Side-chain substitutions in a nanobody against a Methanoculleus DUF357 protein

The site on this DUF357 domain-containing protein from Methanoculleus poses a problem of mixed chemistry. Its helices present glutamates and arginines alongside leucines, an isoleucine and a histidine, so a binder must cover nonpolar surface while accommodating charges of both signs. The binder here is a 124-residue nanobody. All structures and binding effects described below are computed predictions, and none has been measured.

Target sequence: MADRLHEKTTRYERMLSEAITAVETGPDRASLLSEAAEMVVAEARRGHLDGSLHLRNQEYAAALSLFSYGYGWLDAGVRAGLLRVTGRRDLFTV

Starting nanobody: EVQLVESGGGLVRAGGSLRLSCAASLRYLRLSAYTVGWFRQDPGKEREFVAAISANGRRTSYPDSVKGRFTISKDNARNAVYLQMNNLKPEDTAVYYCAVSVRNYISPGLANYWGQGTQVTVSS

Folding the sequences together gives this model.
Amino acid sequence: MADRLHEKTTRYERMLSEAITAVETGPDRASLLSEAAEMVVAEARRGHLDGSLHLRNQEYAAALSLFSYGYGWLDAGVRAGLLRVTGRRDLFTV
Amino acid sequence: EVQLVESGGGLVRAGGSLRLSCAASLRYLRLSAYTVGWFRQDPGKEREFVAAISANGRRTSYPDSVKGRFTISKDNARNAVYLQMNNLKPEDTAVYYCAVSVRNYISPGLANYWGQGTQVTVSS
Repeated sequence: MADRLHEKTTRYERMLSEAITAVETGPDRASLLSEAAEMVVAEARRGHLDGSLHLRNQEYAAALSLFSYGYGWLDAGVRAGLLRVTGRRDLFTV
Repeated sequence: EVQLVESGGGLVRAGGSLRLSCAASLRYLRLSAYTVGWFRQDPGKEREFVAAISANGRRTSYPDSVKGRFTISKDNARNAVYLQMNNLKPEDTAVYYCAVSVRNYISPGLANYWGQGTQVTVSS
């Protein structure tokens, strides 16, 4: 059980960090959609940052929750058309 | 308790060059995912913006005081960000800090983490 949680948590950290680098904001910068897209990516980065602190402290369940939270923001942003996938489409097939 | 470590500071003559490095001490903090900036500070003064680079590395920003002399760059394979400082002047003497932000820009108020700083001293 603990080994599987640790493996899943570290895998999700990697997936989230790679997914963050594989998206771009799509809308015009001056639009409300551009601001929303930037905030979506900022929340994903916050999930990665806070999850990484928990991961370093070996708090795997908390870390996994935050990585999953961040991933959810990116997935929603792509599905809503706020973000454009620029690579690693395998990370966004849900 | 992280996680950003600056290095490459030291004593150099005016006109000389230094290359500062900012590395994350843990691989989970992948600098490629964040806006990274360099700031500098003299004792008793506020931190001054020096350079920033976007997460994907495509955008860089500098104040006029260092533009043309300093260059920020990323090395994702080494998980590091660098500040190349050329044609150094005595007024560049300061403690230099790297910082990361979850936003697409960085300021002292928006930085999520700071390094501990590295001293740069430029002698006449």

Residues are numbered sequentially along each chain, without an antibody numbering scheme. Each variant is made from, and compared with, the best design so far, called the parent sequence.

The first variant is Asn112→Asp, in the binder's CDR3 loop, where the asparagine rests against target Leu49. It is predicted to bind about as well as the parent sequence and is not kept. The aspartate gives up the leucine contact and forms a salt bridge with target Arg46. An exposed ion pair may be worth little more than the packing it replaces.

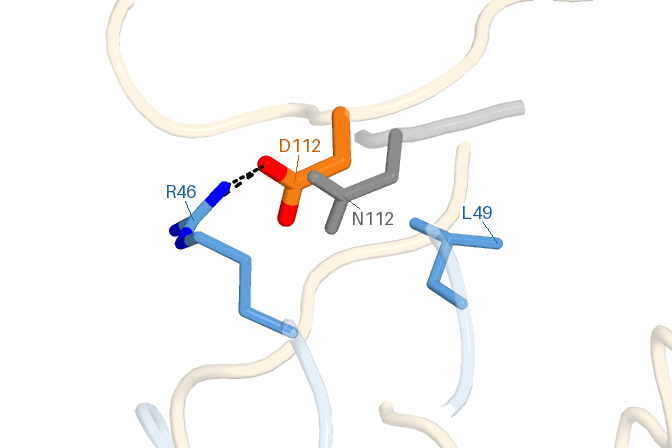
Asn112→Asp with target Arg46 and Leu49; in all close-ups the old side chain is gray, the new one orange and the target's residues blue. Dashes in these pictures mark polar contacts in a single prediction; the text goes by what most predictions agree on, which may be fewer bonds.

Val102→Thr + Pro108→Asp alters two CDR3 positions. Val102 lies against target Arg45 and Arg46 and hydrogen-bonds to Arg45 through its backbone, while Pro108 has no lasting contact. With both substitutions, the complex is expected to be less stable, and the variant cannot be placed reliably on the target. Threonine has valine's shape but trades a methyl for a hydroxyl, which may suit the arginines' hydrocarbon stems poorly, although the two changes are not separated here.

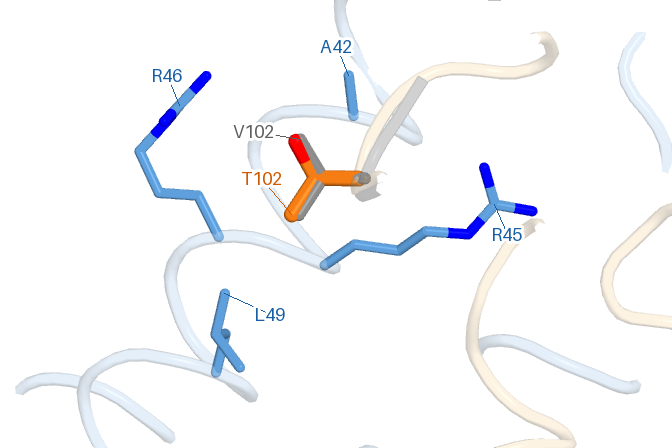
Val102→Thr with target Ala42, Arg45, Arg46 and Leu49.

Tyr34→Arg + Tyr113→Asn replaces two aromatic residues. In CDR1, Tyr34 packs against target Arg45, His48 and Leu49 and hydrogen-bonds to His48 and the Leu49 backbone; in CDR3, Tyr113 covers target Leu49 and Leu53. The model estimates that the pair diminishes binding, and it finds no dependable binding geometry. Losing both rings probably uncovers the leucines, and the new arginine would bring positive charge near Arg45.

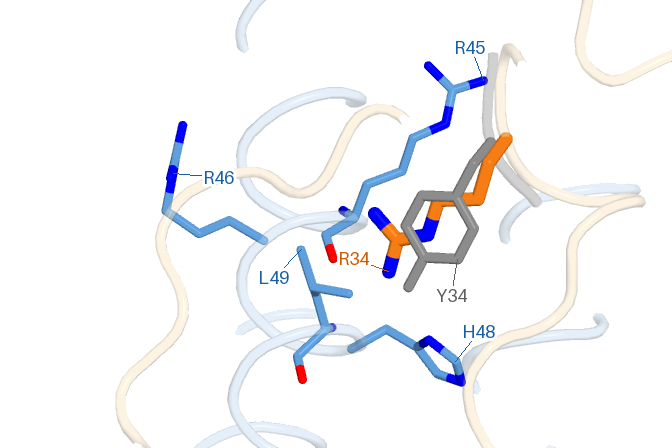
Tyr34→Arg, with the variant laid onto the earlier design's pose, beside target Arg45, Arg46, His48 and Leu49.

Val102→Glu puts an acid in place of the valine that sits against target Arg45 and Arg46. This variant is predicted to bind worse, and its position on the target becomes uncertain. Two neighboring arginines might seem to invite a carboxylate, but this single substitution suggests that the position needs compact nonpolar packing more than an opposite charge.

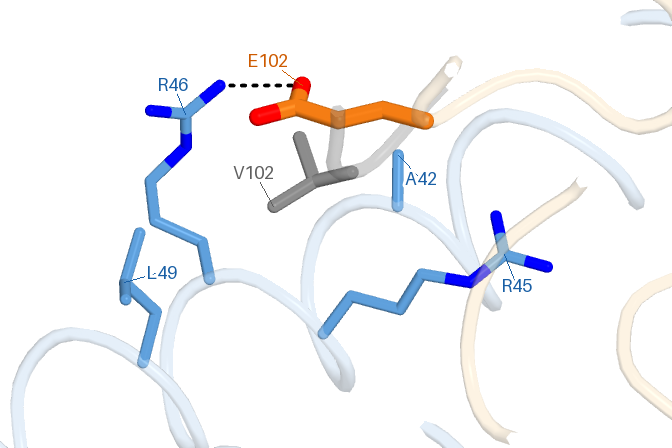
Val102→Glu with target Ala42, Arg45, Arg46 and Leu49.

Leu29→Phe enlarges a CDR1 residue that only grazes target Leu49. The prediction is for essentially unchanged binding, so the parent sequence stands. The phenylalanine packs against Leu49, and binder Tyr28 gains contact with target Thr10. However, Tyr28 leaves target Arg56 and binder Tyr113 leaves Leu49, so the gains and losses plausibly cancel.

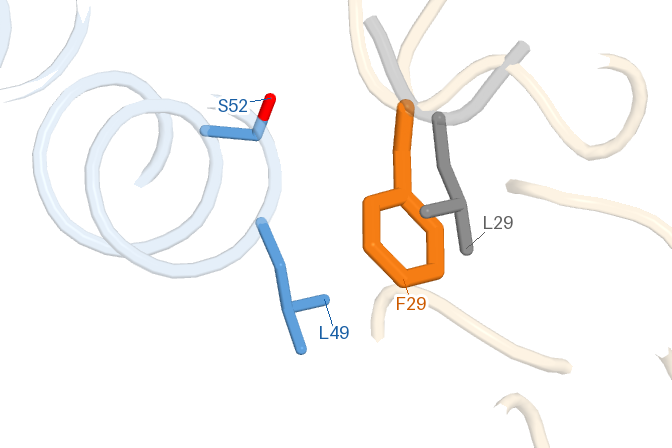
Leu29→Phe with target Leu49 and Ser52.

Ala55→Tyr + Arg58→Leu falls in CDR2, where Ala55 brushes target Arg45 and Arg58 forms a salt bridge with target Glu24. The computed complex is less stable, with no well-defined arrangement of the two proteins. Leucine cannot keep the salt bridge, and tyrosine may be too large for the alanine's space; either could be responsible.

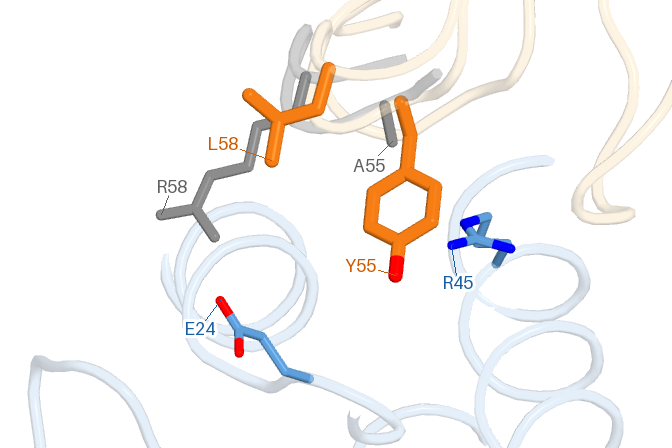
Ala55→Tyr + Arg58→Leu with target Glu24 and Arg45.

Tyr34→Trp + Val102→Asp changes both residues that pack against target Arg45, including the tyrosine that hydrogen-bonds to His48 and Leu49. The model estimates weaker binding and cannot settle on a placement. Tryptophan is bulkier and lacks the phenolic hydroxyl, while aspartate probably shares the drawback of glutamate at position 102.

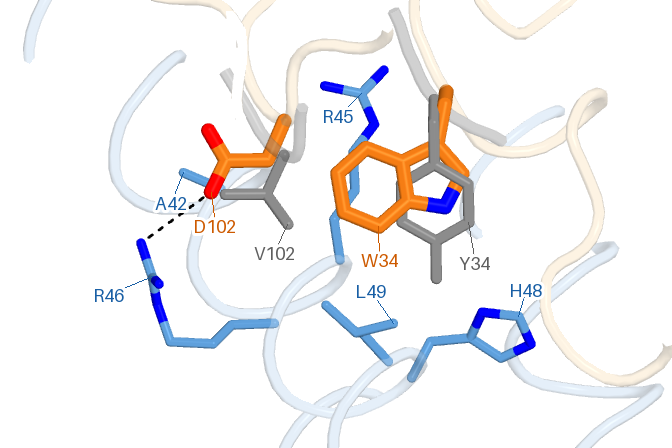
Tyr34→Trp + Val102→Asp with target Ala42, Arg45, Arg46, His48 and Leu49.

Tyr34→Trp + Asn112→Thr alters two residues that touch target Leu49 and leaves Val102 in place. This variant is predicted to bind worse, again without a trustworthy bound structure. Since position 112 tolerates aspartate, suspicion falls on the tryptophan, which may not reproduce the tyrosine's fit and hydrogen bonds. A contribution from the threonine cannot be excluded.

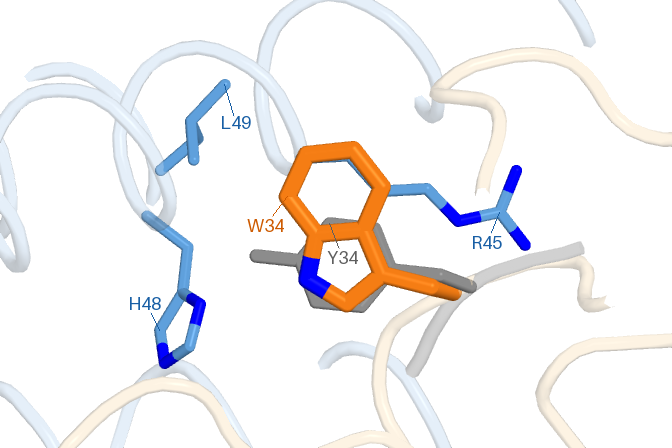
Tyr34→Trp with target Arg45, His48 and Leu49.

Tyr28→Asn shrinks a CDR1 residue that packs against target Glu13 and Arg56 and makes a backbone hydrogen bond to target His48. Predicted binding is about the same, and the substitution is not retained. Asparagine keeps only the Glu13 contact; binder Gln3 also loses its packing with Arg56, and Tyr34 its packing with His48. That these losses cost so little suggests that position 28 does not need a large ring.

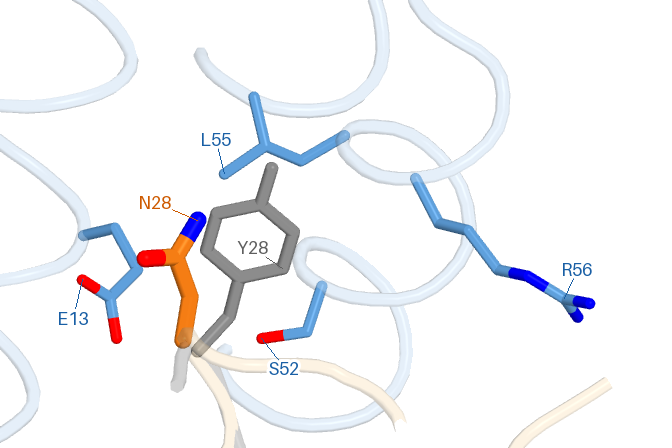
Tyr28→Asn with target Glu13, Ser52, Leu55 and Arg56.

Arg59→Gln removes a charge from a CDR2 residue that has no persistent contact with the target. The complex is expected to be about as stable as before, and the parent sequence remains the starting design. The glutamine likewise stays out of contact, as befits a position outside the interface. Binder Tyr28 loses its packing with target Arg56, at no evident cost.

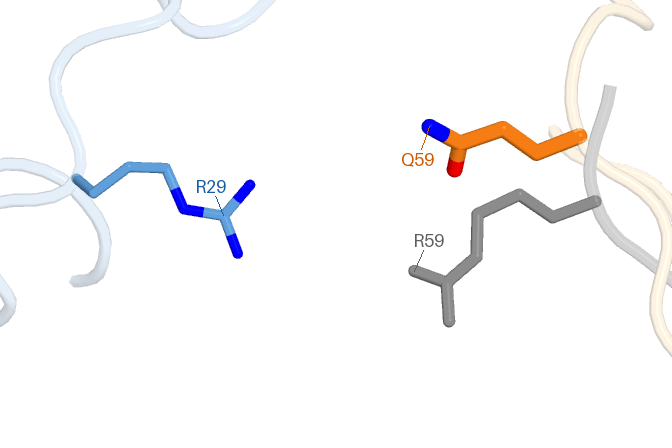
Arg59→Gln with target Arg29.

Tyr28→His + Tyr113→Trp exchanges the ring beside target Glu13 and Arg56 and the ring over target Leu49 and Leu53. The model estimates that the pair boosts binding, and it becomes the parent sequence. His28 retains only the Glu13 contact, Trp113 lies on both leucines, and binder Val102 now also reaches target Ala42. Binder Gln3 leaves Arg56, and Tyr34 loses its packing with His48 and its hydrogen bond to the Leu49 backbone. The broader indole plausibly covers the leucines more fully, but neither substitution is tested alone.

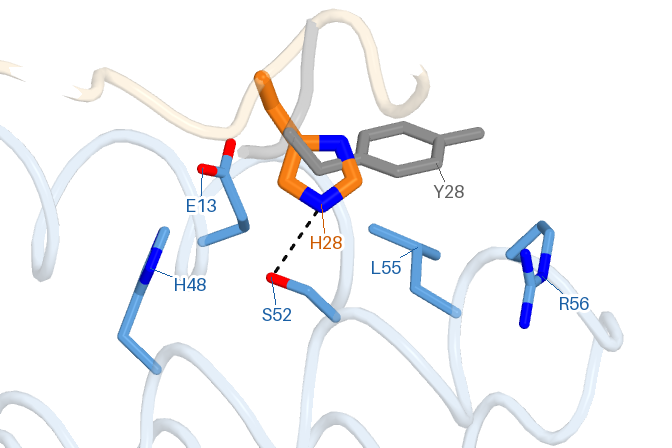
Tyr28→His with target Glu13, His48, Ser52, Leu55 and Arg56.

Val102→Thr + Arg103→Thr changes adjacent CDR3 residues. Val102 now packs against target Ala42, Arg45, Arg46 and Leu49 and keeps its backbone hydrogen bond, while Arg103 lightly skims target Glu38, Met39, Ala42 and Arg45. The variant is predicted to bind far worse, and no reliable complex emerges. A hydroxyl among the valine's nonpolar contacts is a likely liability, and shortening residue 103 may add to it.

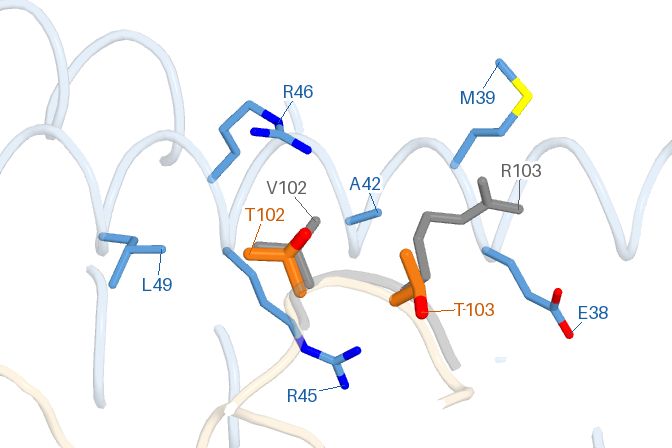
Val102→Thr + Arg103→Thr with target Glu38, Met39, Ala42, Arg45, Arg46 and Leu49.

Arg30→Lys + Arg103→Leu replaces two arginines with marginal contacts, one in CDR1 beside target Ser17 and the other in CDR3 along target Glu38, Met39, Ala42 and Arg45. Predicted binding is far weaker, and the docking is unresolved. Such light contacts do not explain so large a loss. Arg103 may help shape its loop or complement Glu38, but the lysine could also be at fault.

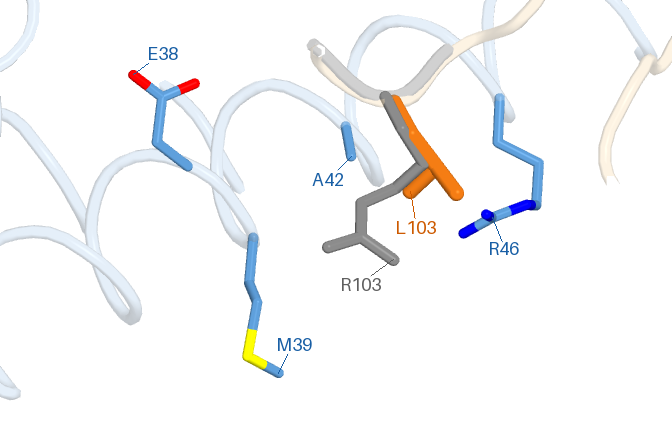
Arg103→Leu with target Glu38, Met39, Ala42 and Arg46.

Val102→Ser + Arg103→Lys alters the valine packed between target Ala42 and Leu49 and the neighboring arginine near target Glu38. The complex is expected to be far less stable, and the binder finds no convincing position. Lysine preserves the charge at 103, which is evidently not enough when a small polar serine takes the place of the valine. Lost packing is a likely cause, though the guanidinium group may matter too.

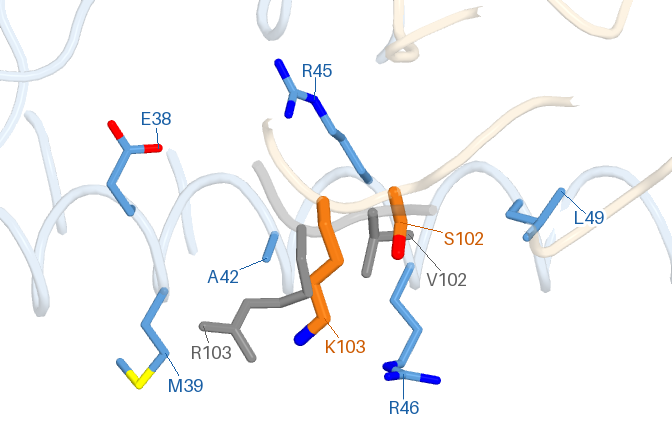
Val102→Ser + Arg103→Lys with target Glu38, Met39, Ala42, Arg45, Arg46 and Leu49.

Ala33→Leu + Pro108→Asp pairs a CDR1 residue whose backbone hydrogen-bonds to target Arg45 with the CDR3 proline that has no steady partner. The model estimates stronger binding, and both substitutions enter the parent sequence. Leu33 keeps the hydrogen bond and packs against target Ser17, Ile20 and His48, whereas Asp108 remains out of contact. Binder Leu26 gains target Leu53, and binder Arg30 forms a salt bridge with Glu13 and a hydrogen bond with Ser17, although Val102 leaves Leu49. The contacts point to the leucine filling space that alanine cannot reach, but its effect is not isolated. Asp108 is at least tolerable here, which casts more suspicion on Thr102 in their earlier pairing.

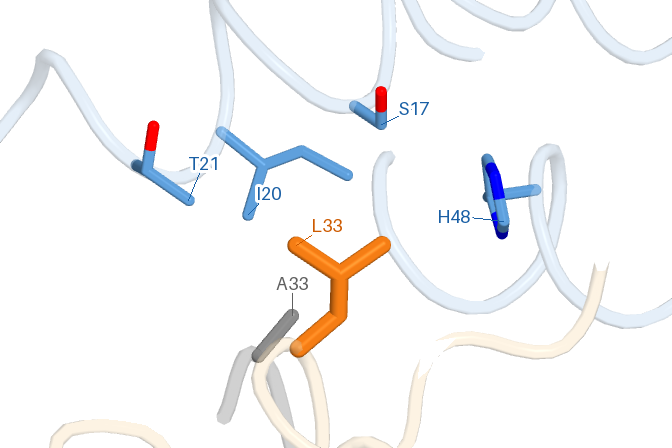
Ala33→Leu with target Ser17, Ile20, Thr21 and His48.

Arg30→Tyr replaces the CDR1 arginine that now forms a salt bridge with target Glu13 and a hydrogen bond with target Ser17. This variant is predicted to bind better and is kept. Tyr30 hydrogen-bonds to Glu13 and packs against Glu13, Ser17 and His48, and binder His28 gains its own hydrogen bond to Glu13. The ring probably buries more surface while still giving the carboxylate a partner, outweighing the lost ion pair.

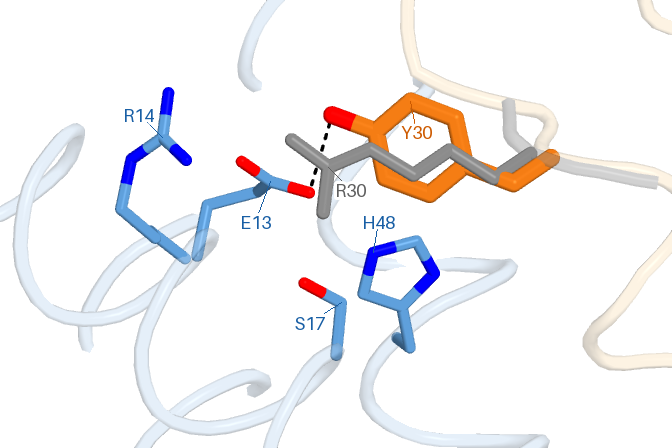
Arg30→Tyr with target Glu13, Arg14, Ser17 and His48.

The best design overall therefore carries Tyr28→His + Arg30→Tyr + Ala33→Leu + Pro108→Asp + Tyr113→Trp. It is predicted to bind far better than the starting nanobody, and its interface is modelled with confidence.

Final nanobody: EVQLVESGGGLVRAGGSLRLSCAASLRHLYLSLYTVGWFRQDPGKEREFVAAISANGRRTSYPDSVKGRFTISKDNARNAVYLQMNNLKPEDTAVYYCAVSVRNYISDGLANWWGQGTQVTVSS

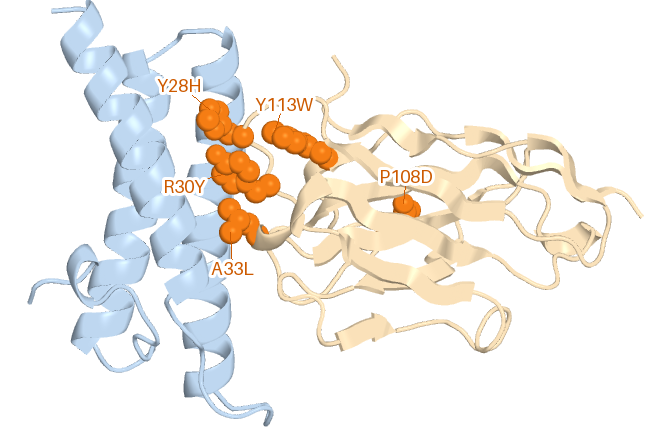
The whole final complex, with the target in pale blue, the binder in pale orange and the side chains that differ from the start as orange spheres.

The predictions favor a binder that packs closely against these helices and adds neutral hydrogen bonds. In CDR1, that means Tyr30 and His28 meeting target Glu13, a leucine at 33 against target Ser17, Ile20 and His48, and Tyr34 lying on target Arg45 and Leu49, with hydrogen bonds to His48 and, in the final model, again to the Leu49 backbone. In CDR3, they favor a compact nonpolar valine at 102 against target Ala42, Arg45 and Arg46, and a large aromatic at 113 over target Leu49 and Leu53. At the margins, binder Arg103 contacts target Met39, Asn104 hydrogen-bonds to target Glu38, Leu26 packs against target Ser52, Leu53 and Arg56, and Glu1 pairs with Arg56.

The predictions argue against polar or acidic side chains at 102, and against replacing Tyr34, Arg103 or the Ala55 and Arg58 pair, although the evidence for these last positions comes only from double substitutions. Binder positions 28, 29, 59 and 112 appear more permissive. Matching the target's charges is a poor guide by itself: a new salt bridge at 112 brings no predicted gain, whereas trading one for an aromatic ring at 30 improves predicted binding.